# A nanobody at the helical surface of Dps

A phenylalanine projecting from a helix marked this site on Dps, a bacterial non-specific DNA-binding protein. The binder modelled against it was a nanobody of 121 residues.

Target sequence: MTTKNLIGLDKVASEAISVELNKLLANYQVLYMNTRGYHWNIKGEQFFELHVKFEEIYTDLQTKVDELAERILTVGHTPDHSFSRYLEQSEIKEHIQAYRGKECVSGLVEGFSILVKHQRSILEMAGESNDEGTAALMGDYIREQEKLLWMLNAYLH

Starting binder: EVQLVESGGGLVQPGGSLRLSCAASGRTDSIYASGWFRQAPGKGRELVASINWRTGSTYYPDSVEGRFTISRDNAKRMVYLQMNSLRAEDTAVYYCAALSSFFDSPFEIYWGQGTQVTVSS

Here is the predicted structure of the unmutated complex.
Amino acid sequence: MTTKNLIGLDKVASEAISVELNKLLANYQVLYMNTRGYHWNIKGEQFFELHVKFEEIYTDLQTKVDELAERILTVGHTPDHSFSRYLEQSEIKEHIQAYRGKECVSGLVEGFSILVKHQRSILEMAGESNDEGTAALMGDYIREQEKLLWMLNAYLH
Amino acid sequence: EVQLVESGGGLVQPGGSLRLSCAASGRTDSIYASGWFRQAPGKGRELVASINWRTGSTYYPDSVEGRFTISRDNAKRMVYLQMNSLRAEDTAVYYCAALSSFFDSPFEIYWGQGTQVTVSS
């Protein structure tokens, strides 16, 4: 019985990582849908800049959803692919009836804070098991999303 | 920094057409979206069209839907507003606006100096 998967990683460690990546994927999917709602429904003085920025954000989230799903497959497991499973696994809650800039941006700050925290935890797990591919992916997301949080916070204040 | 210069404004009769152009210079590789605003005397500035440079998505308010079309030429760093079936109420100064990529700079709108459009008999 081999202890390594196809890409040469410990099978037990890769299974644990895939569980966390699936939870992260669920959070991405809920935040993605929330952000589409912000894009569709934003009203008020800053419509132009927020309408466009929310589209930029959810488009980036959509790209990362695919990257996460493919990483789960690469480490030898199956990405979740049902809405009910995503709602069960996500710490990020659905956010409806947000129509004004402060409400929408506050929702994004909360959501990305959850993502960054979870991604740091996954990065640590990946480092402990020499999963440099997962660690690099998490590092890229963390760097981008920390900058995004700074900019979103500047909007609020 | 991005600089925007509008052109193509002028006097036109009701029912006529005009095409406005907006030339972007400076750090144009950071622009994520463009828009056209207008301001009639005594009124606030109103968005009349926007376009996302990456996706091509457009937006128009009801007042101009079906009559105005925004487009861009990536190679020339140009944004256009085709205005058809013009009405007297379209008389305004038209401003080009641009947004930088969200990940490259803070929320900031770059504005042109404006071009006058007058629709009159």

Every outcome and structure here came from computational prediction, and none was confirmed by experiment. Numbering runs sequentially along each chain and follows no antibody scheme.

At the start, that phenylalanine, target Phe48, lay among binder Phe37, Leu47, Ser50, Ala97, Leu99 and Ile109. Of the binder's three recognition loops, CDR1 covered target Val52, CDR2 met Phe47 and Glu55, and CDR3 reached across Lys53 and Glu56 toward Lys147 and Tyr155.

## The Phe48 pocket and the CDR3 aromatics

When S50R/F102Y was introduced into the starting design, predicted binding declined sharply. Binder Ser50 in CDR2 had rested against target Phe48, while Phe102 in CDR3 lay against a largely hydrophobic patch including target Ile57, Leu148 and Met151. The mutant could not be placed reliably. Burying either a long charged chain or a new hydroxyl may have been costly.

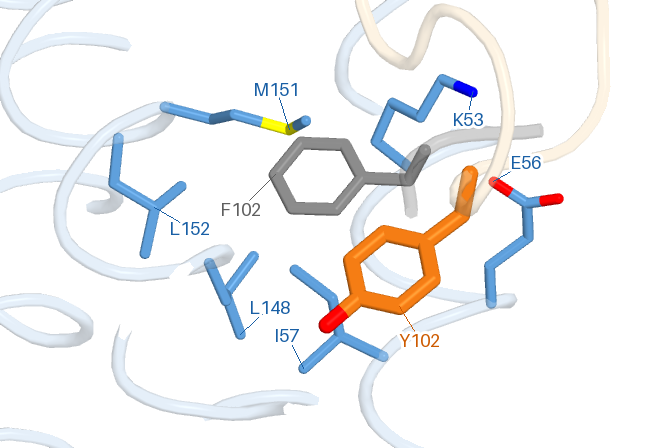
F102Y is shown with the old side chain gray, the new one orange and target residues blue, including Ile57, Leu148 and Met151. The close-ups each come from a single predicted structure, whose polar contacts are dashed; a bond that most other predictions lack is treated as absent in the text.

G35M/I109T was expected to weaken binding greatly. Binder Gly35 in CDR1 had only grazed target Phe48, and Ile109 in CDR3 had contacted Phe48 and Glu49. No dependable complex emerged, perhaps because methionine crowded the ring or threonine withdrew nonpolar cover.

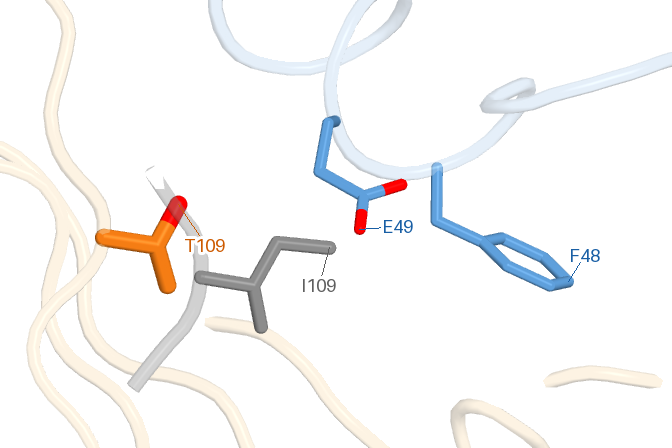
I109T is shown beside target Phe48 and Glu49.

The CDR3 mutant S100A/F103Y/F107Y brought a large drop in computed affinity. Binder Ser100 had made a backbone hydrogen bond with target Lys53, Phe103 had touched Glu56, Asp60 and Leu148, and Phe107 had touched Leu50, Lys53 and Tyr155. Without a trustworthy new structure, the loss could not be traced to any contact.

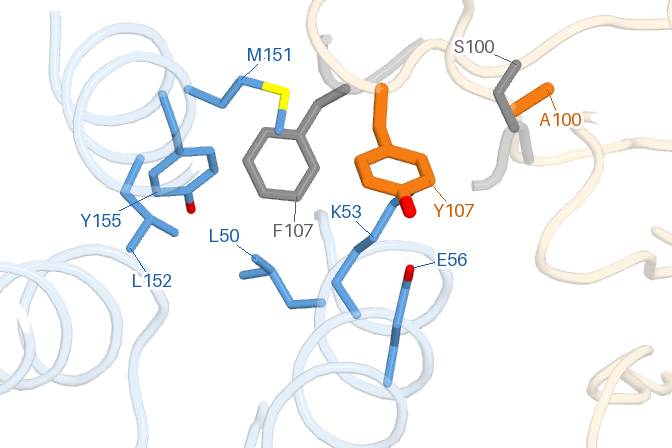
F107Y and S100A are laid onto the earlier pose, near target Leu50, Lys53 and Tyr155.

With A33L/G35L/D104R in place, modelled binding was far weaker than for the starting design. In CDR1, Ala33 had leaned on target Val52 and Gly35 had bordered Phe48, while Asp104 in CDR3 brushed target Lys147. The mutant found no convincing placement. Crowding by the leucines and repulsion between arginine and lysine were both plausible causes.

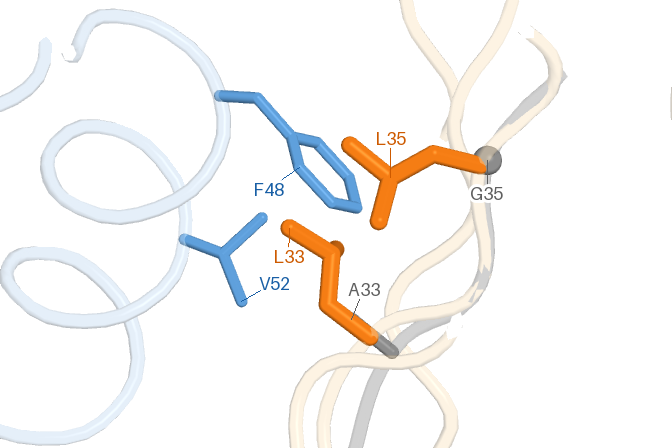
A33L and G35L are laid onto the earlier pose beside target Phe48 and Val52.

## The edges of the site and the base of CDR1

Introducing Y59F/F103L lowered predicted binding. Binder position 59 in CDR2 still met target Phe47 without its hydroxyl. Binder Leu103 stayed against target Glu56 and Asp60 but lost the Leu148 contact and a backbone hydrogen bond to Lys147. Those losses may have mattered, though the replacements were not separated.

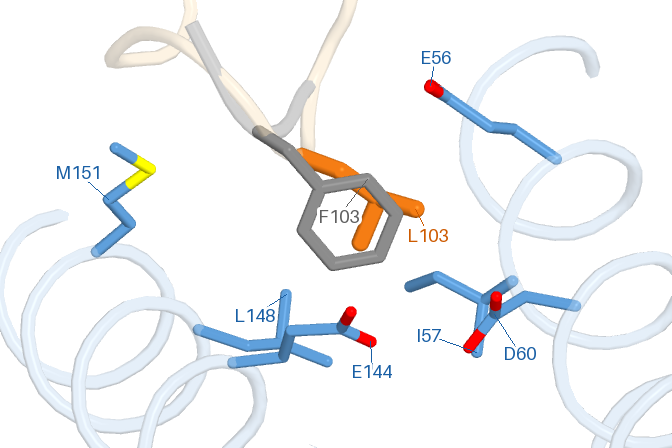
F103L is shown among target residues including Glu56, Asp60 and Leu148.

D104M was expected to weaken binding severely. Binder Asp104 had made only marginal contact with target Lys147, yet the mutant had no reliable bound arrangement. The contacts did not explain so large an effect.

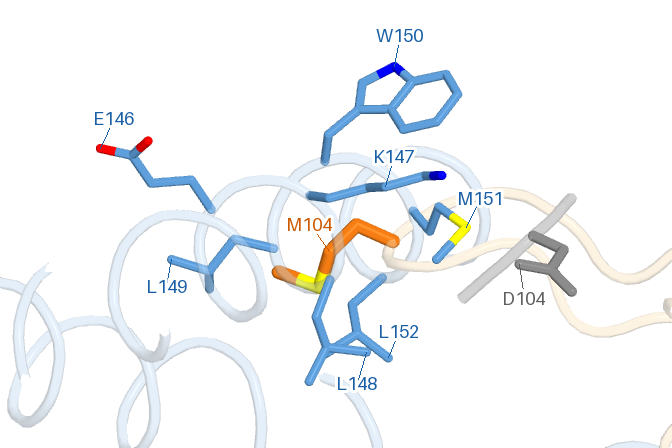
D104M is laid onto the earlier pose, near target Lys147, Leu148 and Met151.

Y32N/G35D/R54E strongly reduced computed affinity. Binder Tyr32 in CDR1 had covered target Val52 and Glu56, and Arg54 in CDR2 had touched target Thr59. The new complex was too uncertain to read. Added acids could have suited this glutamate-rich helix poorly, and binder Asp35 would have put a charge beside target Phe48.

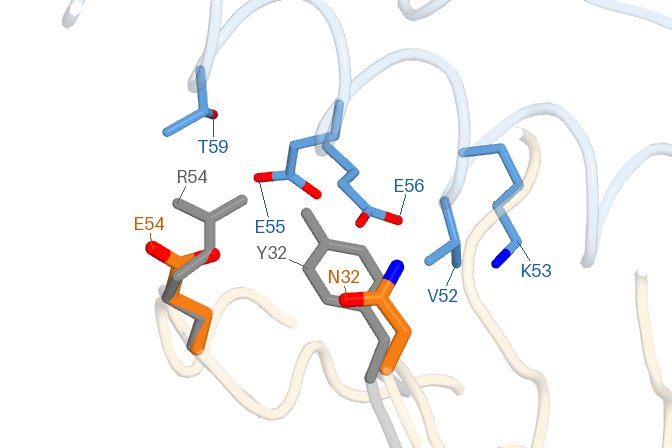
Y32N and R54E are laid onto the earlier pose, near target Val52, Glu55, Glu56 and Thr59.

With S105E in CDR3, predicted binding was about the same as for the starting design. Serine and glutamate alike only skimmed target Met151, and the contact between binder Ala97 and target Phe48 lapsed without evident cost. The replacement was not kept.

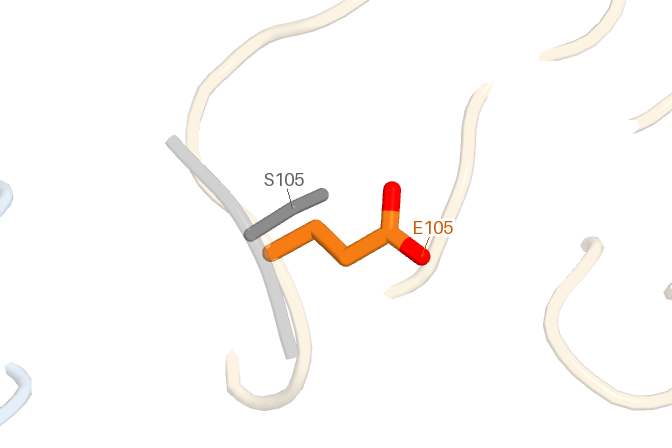
S105E is shown with no target residue close enough to be drawn.

When S34A/G35L was introduced, modelled binding fell steeply. Both original CDR1 residues had sat at the fringe of target Phe48, and the mutant could not be positioned with confidence. Leucine may have needed more room than was available, though the loss of the serine hydroxyl could also have contributed.

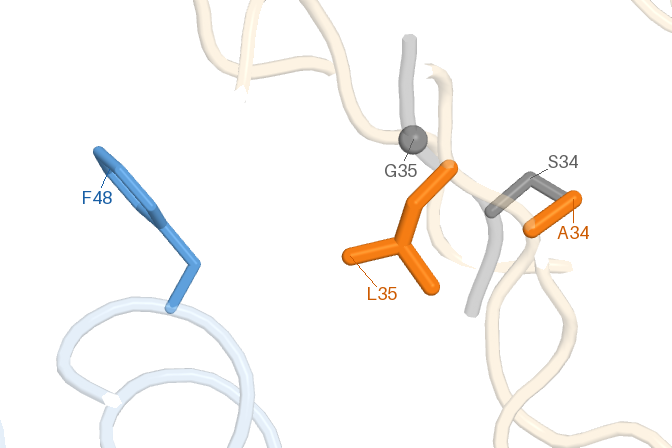
S34A and G35L are shown beside target Phe48.

## The helix face around Val52, Lys53 and Glu56

Y32R/F103L/S105T was expected to improve binding, and it became the best design so far. Binder Arg32 kept the contact with target Val52 but lost that with Glu56. Binder Leu103 left target Lys147 and Leu148, lay against Glu56, Ile57 and Asp60, and made backbone hydrogen bonds to Lys53 and Glu56. Binder Thr105 remained peripheral.

Elsewhere, binder Arg54 gained a salt bridge to target Glu55, Ala33 moved from target Val52 to Phe48, Ser50 moved from target Phe48 to Phe47, and Ser100 lost its bond to target Lys53. This suggested that the whole interface had settled differently. F103L had earlier been part of a losing mutant, so the gain belonged to the combination.

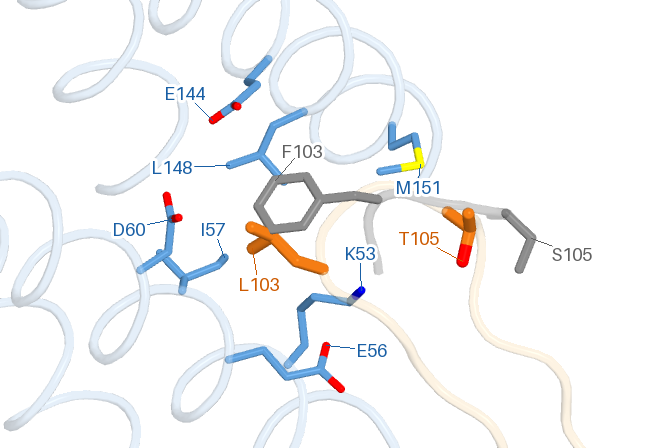
F103L and S105T are shown with target residues including Lys53, Glu56, Ile57 and Asp60.

On this new background, G35W/N52Y caused a large loss of predicted affinity. Binder Gly35 had lain just within reach of target Phe48, and Asn52 in CDR2 had lightly touched target His51, Val52 and Glu55. No credible complex formed, possibly because the bulky rings held the surfaces apart.

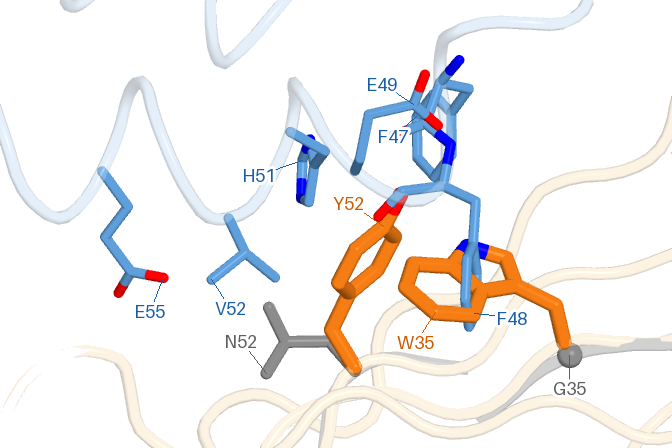
N52Y and G35W are laid onto the earlier pose, near target Phe48, His51, Val52 and Glu55.

With R32K in place, computed binding was stronger than for the best design so far, and the replacement was carried forward. Binder Lys32 still rested on target Val52 and added a salt bridge to Glu56. Arginine carries the same charge, so the advantage probably came from how lysine positioned it.

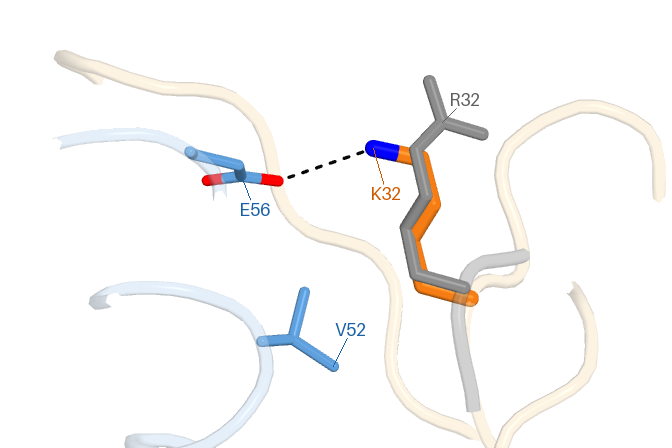
R32K is shown beside target Val52 and Glu56.

When D104M/T105E was added, predicted binding improved, and both replacements were kept. Binder Asp104 had by now lain against target Lys147; Met104 instead reached Glu144 and made a backbone hydrogen bond to Lys147. Binder Glu105 formed a backbone hydrogen bond to target Lys53, which threonine had merely grazed. D104M alone had fared very badly in the starting design, so its effect apparently depended on its neighbour, the rearranged interface or both.

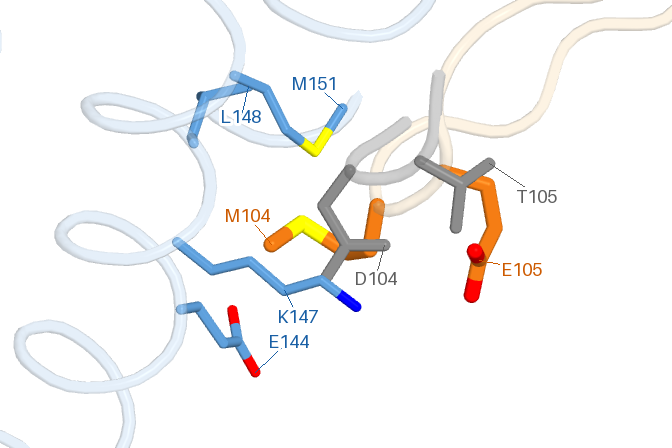
D104M and T105E are shown with target Glu144, Lys147, Leu148 and Met151.

## Around the rings of Phe48 and Tyr155

S34Y/G35M/I109T was expected to weaken binding drastically. Binder Ser34 and Gly35 had bordered target Phe48, and Ile109 had pressed against it. The mutant's placement was unresolved, but enlarging one part of the pocket wall while trimming another could have spoiled the fit.

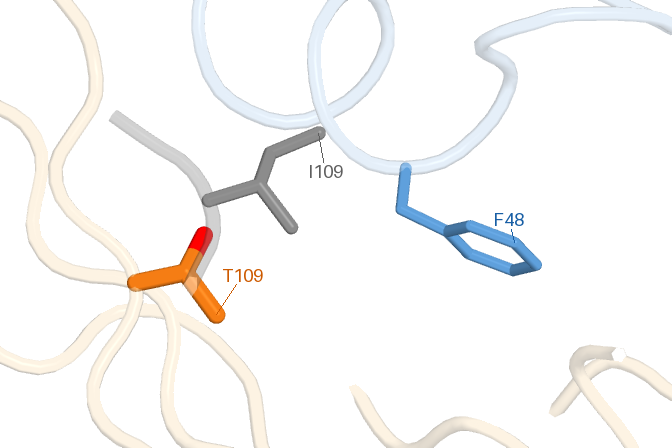
I109T is shown beside target Phe48.

F107Y on its own reduced modelled affinity. Binder Phe107 had contacted target Glu49 and Tyr155, whereas tyrosine retained only Glu49. In the binder framework, Leu47 lost a backbone hydrogen bond to target Glu45, although binder Glu46 also moved away from that like charge. The added hydroxyl may have displaced the ring and nudged the binder.

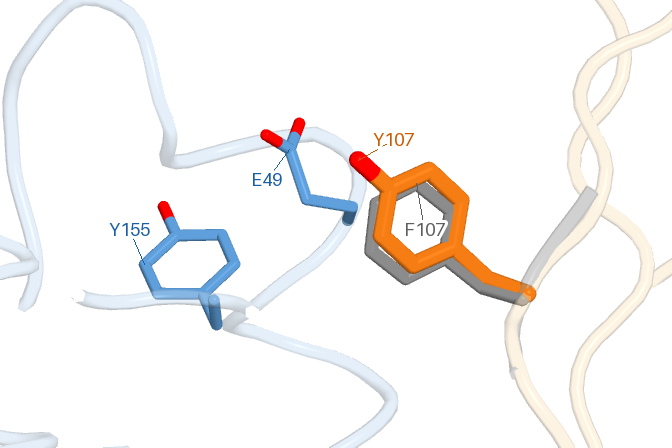
F107Y is shown with target Glu49 and Tyr155.

With A33K/A97S/F107Y in place, predicted binding was far weaker than for the best design so far. Binder Lys33 kept alanine's contact with target Phe48, reached Val52, and hydrogen-bonded to His51 and the Phe48 backbone. Binder Ser97 in CDR3 still met target Phe48, and Tyr107 met Glu49 and Tyr155, but the framework bond to target Glu45 was lost. The cost of burying polar groups may have outweighed the new bonds.

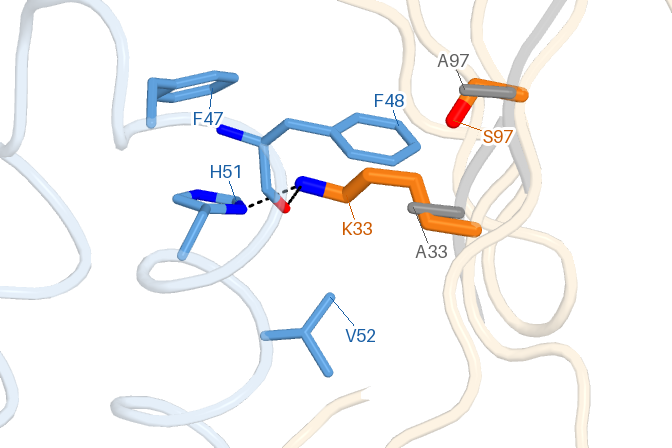
A33K and A97S are shown with target Phe47, Phe48, His51 and Val52.

When G35T was introduced, computed binding declined sharply. Binder Thr35 pressed on target Phe48, which glycine had scarcely reached, while binder Leu47 lost both its Phe48 contact and its bond to target Glu45. Even this modest side chain seemed to keep the ring from seating properly, which fitted the failure of every mutant that replaced Gly35.

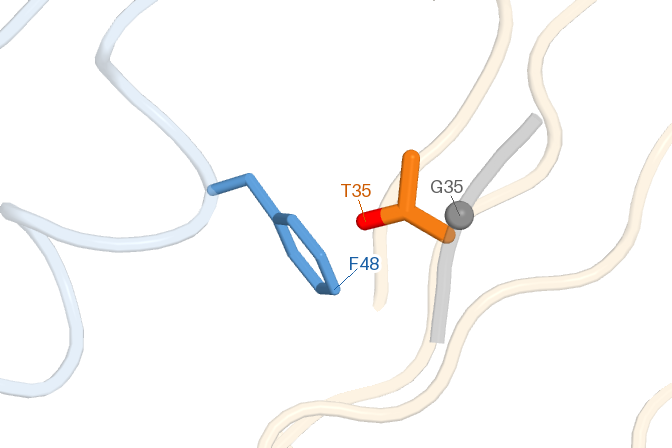
G35T is shown beside target Phe48.

## The whole interface

The best design overall carried Y32K/F103L/D104M/S105E and was predicted to bind far better than the start, with a confidently modelled interface.

Final binder: EVQLVESGGGLVQPGGSLRLSCAASGRTDSIKASGWFRQAPGKGRELVASINWRTGSTYYPDSVEGRFTISRDNAKRMVYLQMNSLRAEDTAVYYCAALSSFLMEPFEIYWGQGTQVTVSS

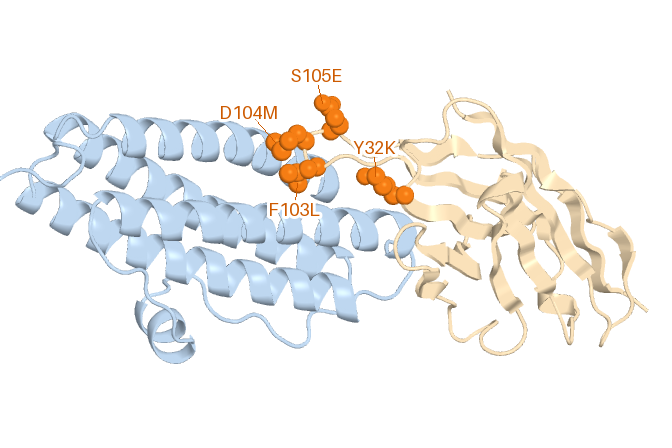
The final complex is shown with the target pale blue, the binder pale orange and the side chains that differ from the start as orange spheres.

The predictions favored a nonpolar pocket for target Phe48, lined by binder Ala33, Phe37, Leu47, Ala97, Leu99 and Ile109, with Gly35 leaving room. Beside it, binder Ser50 and Tyr59 covered target Phe47. The acidic helix face was matched by positive side chains, with binder Lys32 opposite target Glu56 and binder Arg54 opposite target Glu55.

In CDR3, the favored arrangement had Ser101 and a run of backbone hydrogen bonds holding target Lys53 and Glu56. It combined binder Leu103, Met104 and Glu105, best treated as a set, with phenylalanine at 107 against target Tyr155. The predictions argued against a side chain at binder position 35, tyrosine at 107 and, less directly, added bulk or polarity around the Phe48 pocket.